User: The target is an archaeal type II toxin-antitoxin system RelE/ParE family toxin.

Target sequence: MVISQVVWSDKFRKEVTKIKDNKLKEKLQKPIENIIDSPELGKPLRYDLKGERTIYIKPYRLIYAYQGTVLYLLRFEHRKEVYK

Starting minibinder: QRYRYRYYRYYYLYRDGRRYYYRLRAARDEDGSIIVLAEDEDGNEVTITFKRIDDDGEIPPTIDADLTPPFAHIGLRDLARIYWNFEFHDFDQ

Backbone model:
Amino acid sequence: MVISQVVWSDKFRKEVTKIKDNKLKEKLQKPIENIIDSPELGKPLRYDLKGERTIYIKPYRLIYAYQGTVLYLLRFEHRKEVYK
Amino acid sequence: QRYRYRYYRYYYLYRDGRRYYYRLRAARDEDGSIIVLAEDEDGNEVTITFKRIDDDGEIPPTIDADLTPPFAHIGLRDLARIYWNFEFHDFDQ
């Protein structure tokens, strides 16, 4: 399966824009490139039936989904705010 | 002139045993879209638009991967990297 479009949600964009640490911003690039190539890499969220998946980028997680050839970048948030 | 290209960088990729080298210049449109002018080594140019709609909860920026020769080697992964660097990093350095 080949992703042909990436949608950068306003929430995701705003969360990343608030990051002041440019090195952290740079660390996000490779995971995003990886899920464009292989969107099934992230773990499905356990209690979410919306098809959302997550990639851990310590200490944060990236939350995304895909449908057909479209990848949706949804949220970028600190992991312990959502655990369990 | 309305698009003041205040920053540029070079983008390198390796495809099909060849190295490709592009000079990129970027500007932000009034609606928040990022307009990238890409120039290859032969002087060919293409405009790549990363469209944005400036309203919370509306259609977010999208990236499409439909470039044609001589720019067809630039794939979606390359476009995402280009978008990221202009959207989330300071253009000044």

Reply: All structures and outcomes here are computed predictions, untested by experiment.

User: Is a candidate with Asp55Glu and Arg81Leu a stronger binder than the starting design?

Reply: No, it is predicted to be far weaker. The binder's helical Arg81 forms a salt bridge with target Glu33, which leucine cannot make, while loop residue Asp55 has no stable contact. The candidate cannot be placed reliably on the target. The lost charge is a plausible cause, though neither substitution is isolated.

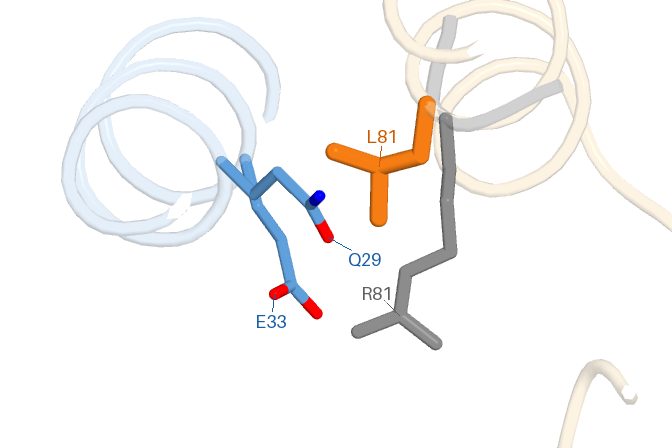
Arg81Leu near target Gln29 and Glu33, with the old side chain gray, the new one orange and target residues blue. In every panel, a dashed line is a polar contact in that particular model; the text counts only contacts that most of the models share.

User: Would Arg81Lys alone outcompete the incumbent, still the starting design?

Reply: No, it is predicted to lose. Lysine keeps the positive charge that pairs with target Glu33, yet no dependable binding arrangement emerges. Charge alone seems insufficient here; arginine's reach and broader hydrogen-bonding group may matter.

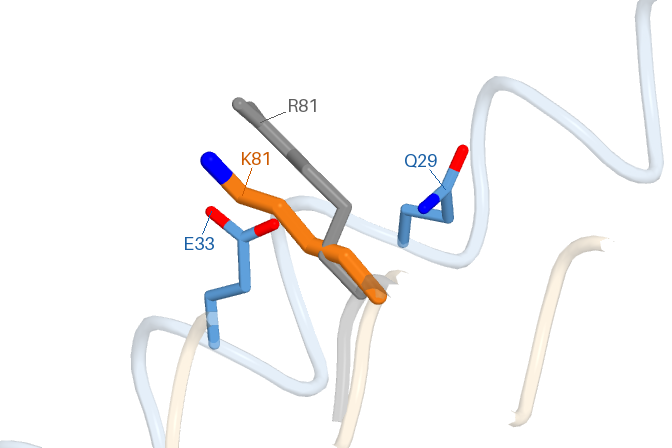
Arg81Lys near target Gln29 and Glu33.

User: How should Pro61Val with Ala72Gly and Tyr83Phe rank against the incumbent?

Reply: Far above it in predicted binding, so all three carry forward. Binder strand residue 61 still rests against target Trp8, but as valine it adds a backbone hydrogen bond to it and touches target Arg13. Valine has the backbone NH that proline lacks, which may help the strands pair.

Binder Phe83 meets target Trp8 as tyrosine did, and loop position 72 still has no lasting contact. Elsewhere, binder Asp92 gains contact with target Thr17 and a salt bridge to Lys25, while binder Pro60 leaves Trp8. The credit belongs to the set.

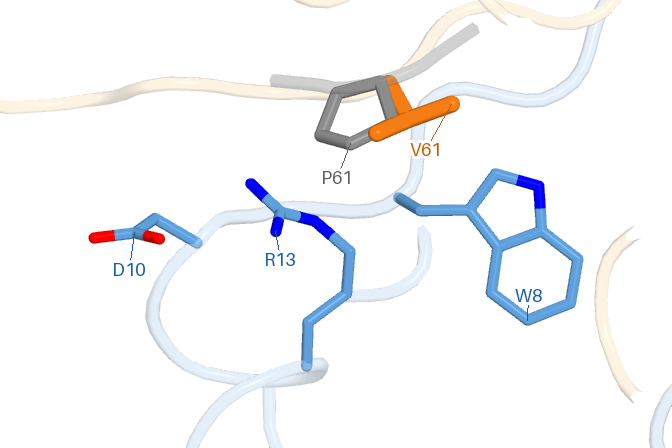
Pro61Val near target Trp8, Asp10 and Arg13.

User: Does Phe83Glu make the binder less effective?

Reply: Yes, far less effective in the prediction. The binder helix loses an aromatic ring lying against target Trp8, and the complex becomes uncertain. A carboxylate is probably costly to bury beside that largely nonpolar side chain.

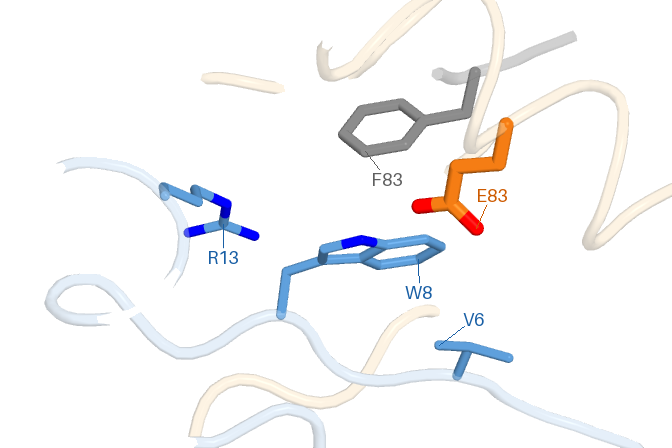
Phe83Glu near target Val6, Trp8 and Arg13.

User: Does Phe83Ile with Phe88Asp retain, exceed or fall short of the incumbent's binding?

Reply: It is predicted to fall far short. On the binder helix, Phe83 covers target Trp8 and Phe88 covers target Arg13 and Val16. With both replaced, no convincing complex forms. Losing two broad nonpolar surfaces is a likely cause, but their shares cannot be separated.

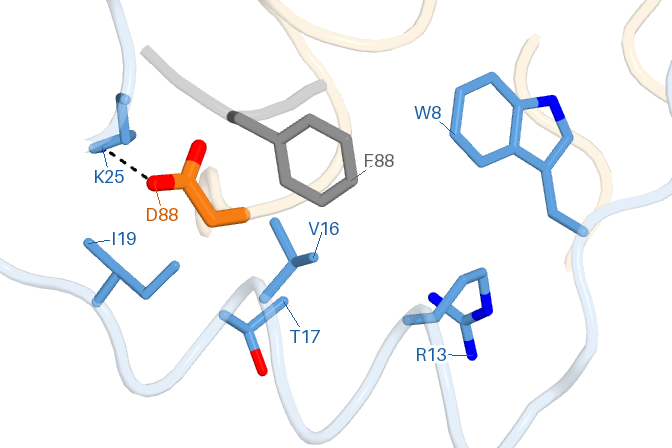
Phe88Asp near target Trp8, Arg13, Val16 and Lys25.

User: Is the candidate with Ile63Leu and Ala80Leu a stronger binder?

Reply: No, it is modelled as weaker. In the binder helix, Ala80 only grazes target Trp8 and Ile36, whereas leucine presses against Trp8 and Ile32. However, binder Trp84 loses its contact with target Trp8, and loop residue 63 loses both that contact and its backbone hydrogen bond to target Val6. The added bulk may displace useful neighbors, though either substitution could be responsible.

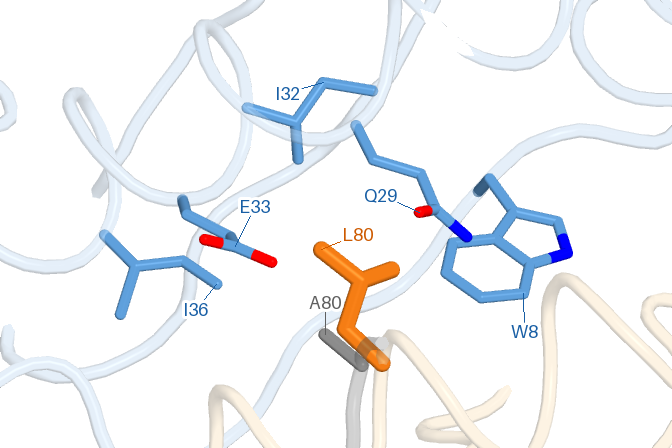
Ala80Leu near target Trp8, Ile32 and Ile36.

User: Would Phe88Leu outcompete the incumbent?

Reply: No, it is expected to lose by a wide margin. Binder Phe88 lies against target Arg13 and Val16, with its backbone hydrogen-bonded to Lys25. With leucine, the binder has no reliable placement. This single substitution suggests that being hydrophobic is not enough, and that the ring's size or flatness matters.

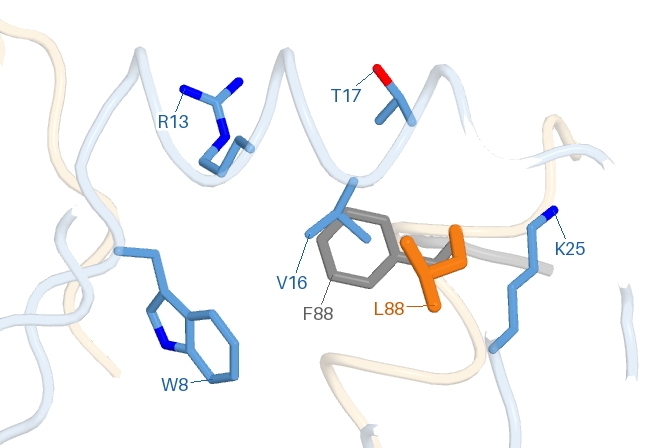
Phe88Leu near target Trp8, Arg13, Val16 and Lys25.

User: Where does Asp64Leu with Phe83Asn rank?

Reply: Far below the incumbent in predicted binding. Binder loop residue Asp64 only brushes target Ser4, while Phe83 sits against target Trp8. The candidate's contacts are too uncertain to read. A small polar amide probably replaces the ring poorly, although the loop substitution may contribute.

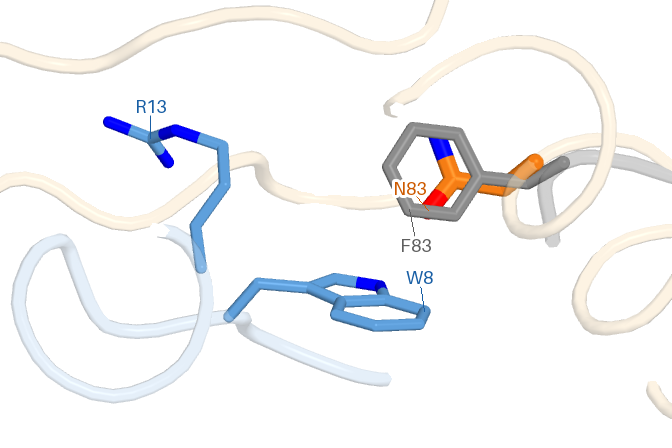
Phe83Asn near target Trp8 and Arg13.

User: Do Gly57Ser, Glu58Tyr and Ile59Val make the binder less effective?

Reply: Yes, predicted binding declines. Along the binder strand, Ser57 remains peripheral, Tyr58 replaces glancing contacts with packing against target Val7, Ser9 and Tyr72, and residue 59 exchanges a backbone hydrogen bond to target Arg13 for one to Trp8, while leaning on Arg13. Meanwhile, binder Thr62, His89 and Asp92 lose contact with target Gln5, Lys25 and Thr17, respectively. Those losses may outweigh the local gains.

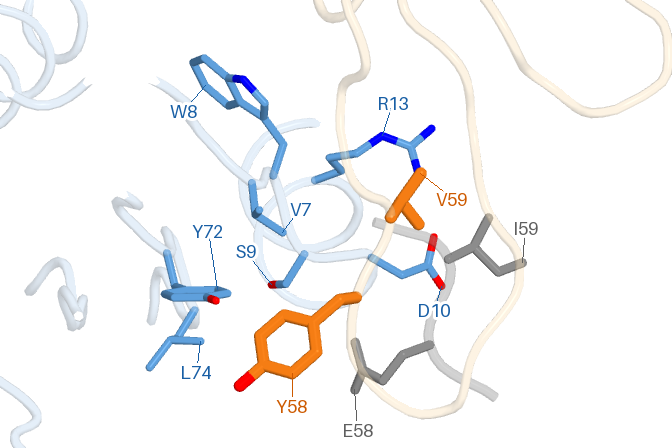
Glu58Tyr and Ile59Val near target Val7, Trp8, Ser9, Arg13 and Tyr72, with the old binder overlaid on the new pose.

User: Does Val61Phe with Arg77Tyr retain, exceed or fall short of the incumbent's binding?

Reply: It falls far short in the prediction. Binder residue 61 keeps its contacts with target Trp8 and Arg13. On the helix, Arg77 forms salt bridges with target Glu33 and Asp37, despite the nearby positive Lys30. Tyrosine touches target Ile36 and hydrogen-bonds to Asp37 but offers no charge. That acidic patch probably prefers a cation, though bulk at 61 could also hurt.

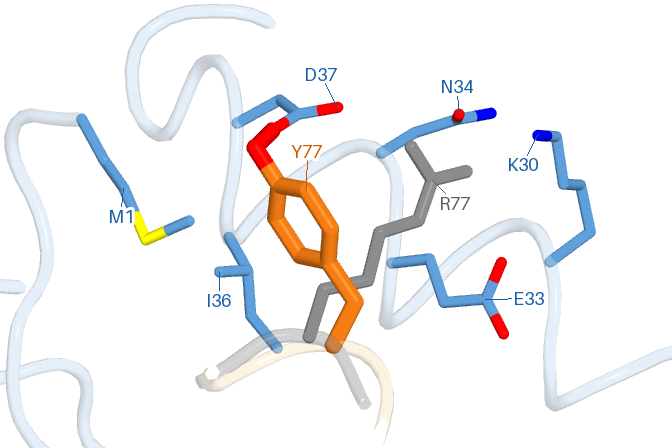
Arg77Tyr near target Lys30, Glu33, Ile36 and Asp37.

User: Is the candidate with Asn85Lys and Asp90Ser a stronger binder?

Reply: No, it is computed to be weaker. Binder helix residue 85 goes from skimming target Gln29 to a salt bridge with Glu26, and position 90 has no persistent contact either way. Binder Asp92, however, loses target Thr17 and its salt bridge to Lys25. The new charge pair apparently does not compensate.

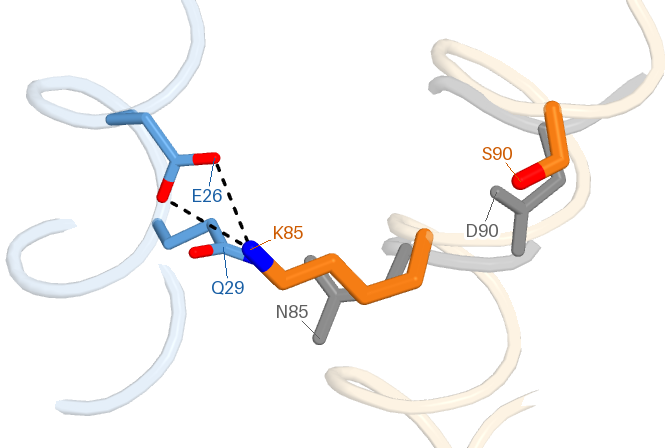
Asn85Lys and Asp90Ser with target Glu26 and Gln29.

User: Would Asp64Pro outcompete the incumbent?

Reply: Yes, it is predicted to, and it becomes the incumbent. The aspartate only brushes target Ser4 and proline has no stable contact, so the benefit looks indirect, perhaps from restricting the binder loop. Binder Thr62 gains a hydrogen bond to the target's Ser4 backbone, and binder Phe83 and Glu87 settle against target Arg13. Binder Leu76, His89 and Asp92 lose contact with target Ile36, Lys25 and Thr17, respectively.

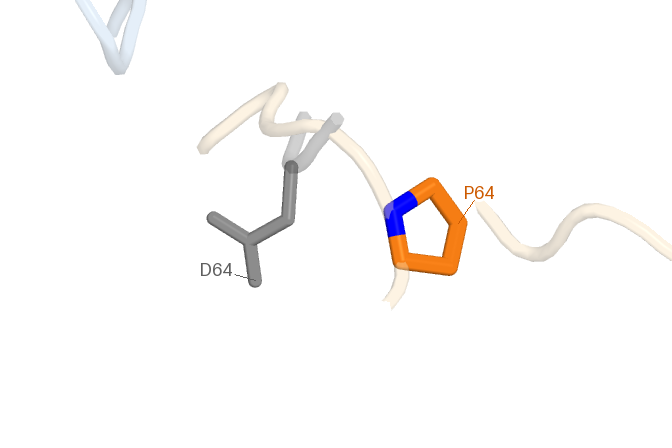
Asp64Pro with the old binder overlaid on the new pose and no target residue close enough to draw.

User: How should Leu76Ile with Asp92Asn rank?

Reply: Above the incumbent in modelled binding, and both are kept. On the binder helix, Ile76 preserves leucine's contacts with target Ser4 and Val6 but gives up Ile3. Loop residue 92, which has no steady partner in the previous incumbent, meets target Thr17 as asparagine, and binder His89 returns to target Lys25. Better seating of the binder's tail may help, but neither substitution is tested alone.

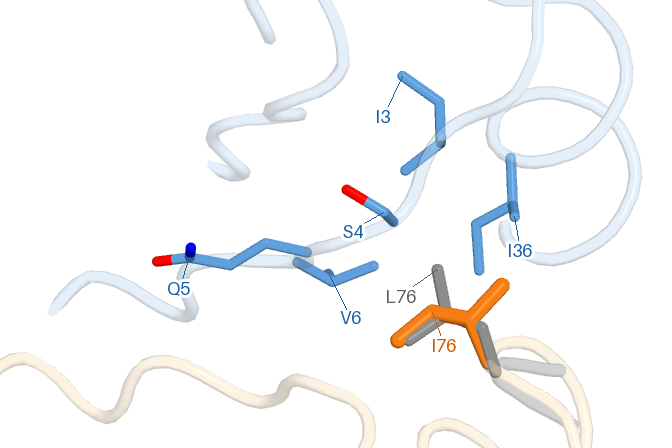
Leu76Ile near target Ile3, Ser4 and Val6.

User: Do Asp56Leu, Arg81Lys and Phe88Met make the binder less effective?

Reply: Yes, it is predicted to be less effective. Binder loop residue 56 still only grazes target Asp10. Lys81 keeps the salt bridge to target Glu33 and adds Gln29, while Met88 keeps the ring's partners and adds target Phe12. These contacts do not explain the decline, though it agrees with the earlier single substitutions at 81 and 88.

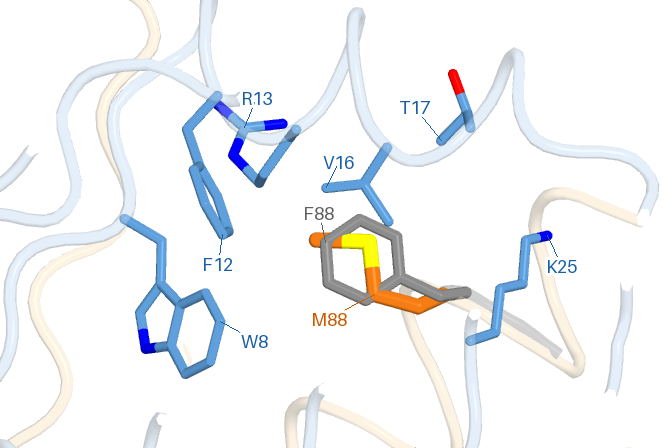
Phe88Met near target Trp8, Phe12, Arg13 and Val16.

User: Does Val61Ile retain, exceed or fall short of the incumbent's binding?

Reply: It retains about the same predicted binding, so valine stays. Both residues touch target Trp8 and make a backbone hydrogen bond, which in this incumbent goes to target Val6. Binder Glu87 loses its packing against target Arg13. The extra carbon seems tolerated without adding anything useful.

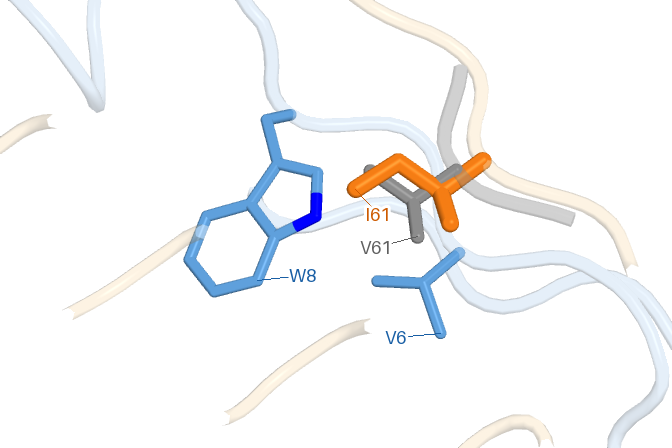
Val61Ile near target Val6 and Trp8.

User: Is the candidate with Glu58Ile and Ile76Arg a stronger binder?

Reply: No, it is expected to be far weaker. Binder residue 76 leaves target Ser4 and Val6 for Val2 and a salt bridge with Asp37, while residue 58 nearly loses target Val7. Target Arg13 also loses its contacts with binder Gly57 and Phe83. A long charged side chain may suit position 76 poorly, although the strand substitution could share the blame.

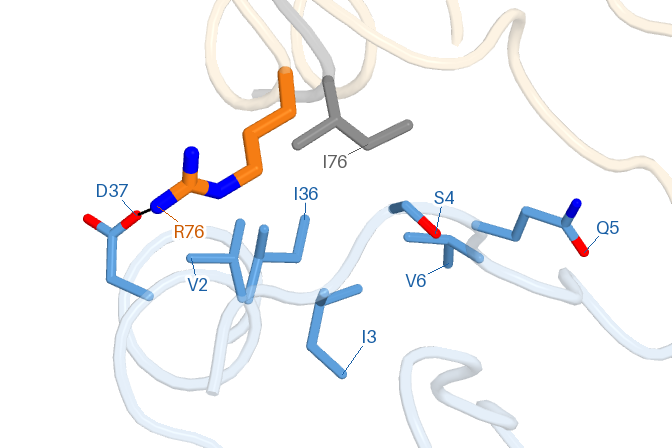
Ile76Arg near target Val2, Ser4, Val6 and Asp37.

User: Would Ile59Val with Phe88Ala and His89Tyr outcompete the incumbent?

Reply: No, the prediction has it losing. Binder Tyr89 extends histidine's contact with target Lys25 to Asn22 and Glu26 and adds hydrogen bonds to the target backbone. But Ala88 gives up the packing against target Trp8, Arg13 and Val16, Val59 leaves target Arg13, and binder Trp84 loses target Lys25 and Ile32. Gains at the rim seem unable to offset a thinner core.

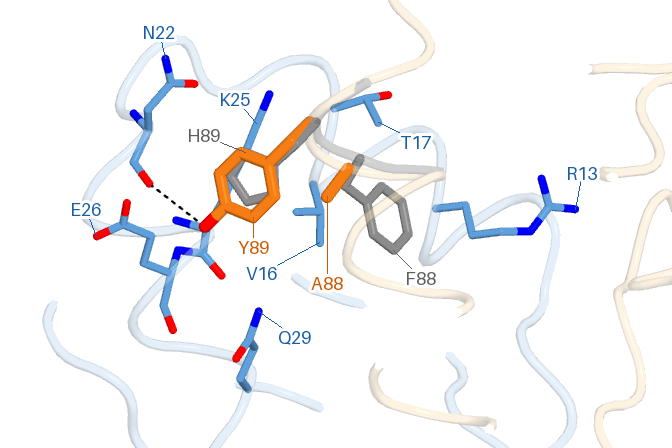
His89Tyr and Phe88Ala near target Arg13, Val16, Asn22, Lys25 and Glu26.

User: Which design is best overall?

Reply: The one carrying Pro61Val, Asp64Pro, Ala72Gly, Leu76Ile, Tyr83Phe and Asp92Asn. It is predicted to bind far better than the start, with a confidently modelled interface.

Final sequence: QRYRYRYYRYYYLYRDGRRYYYRLRAARDEDGSIIVLAEDEDGNEVTITFKRIDDDGEIPVTIPADLTPPFGHIGIRDLARIFWNFEFHDFNQ

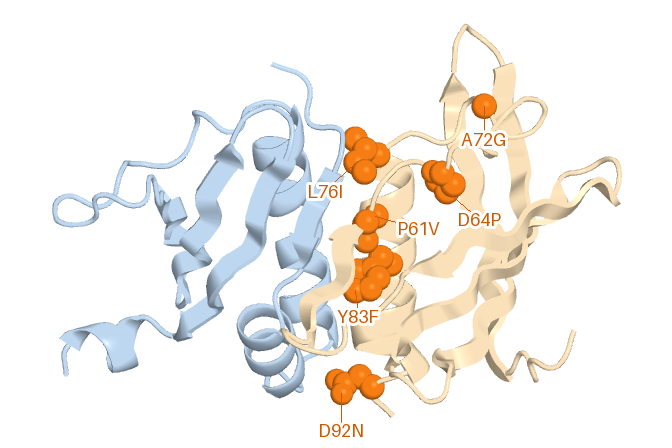
The final complex, with the target pale blue, the binder pale orange and side chains that differ from the start as orange spheres.

User: What does this target want from a binder?

Reply: The predictions favor a strand and a helix that meet around target Trp8. On the binder strand, Ile59 and Val61 pair with the backbone of target Trp8 and Val6, and either valine or isoleucine suits position 61. Proline is favored at 64 in the following loop.

On the binder helix, they favor aromatic Phe83, Trp84 and Phe88, which together cover target Trp8, Arg13, Val16, Leu28 and Ile32, though the case for Trp84 rests on contacts alone. They also favor a branched hydrophobic residue at 76 against target Val6, and arginines at 77 and 81 facing target Asp37 and Glu33.

They argue against replacing those phenylalanines or arginines, even conservatively at 81 and 88. Less certainly, they discourage bulk at 80 and a long charged residue at 76. New contacts at the edge are best avoided when they cost established packing.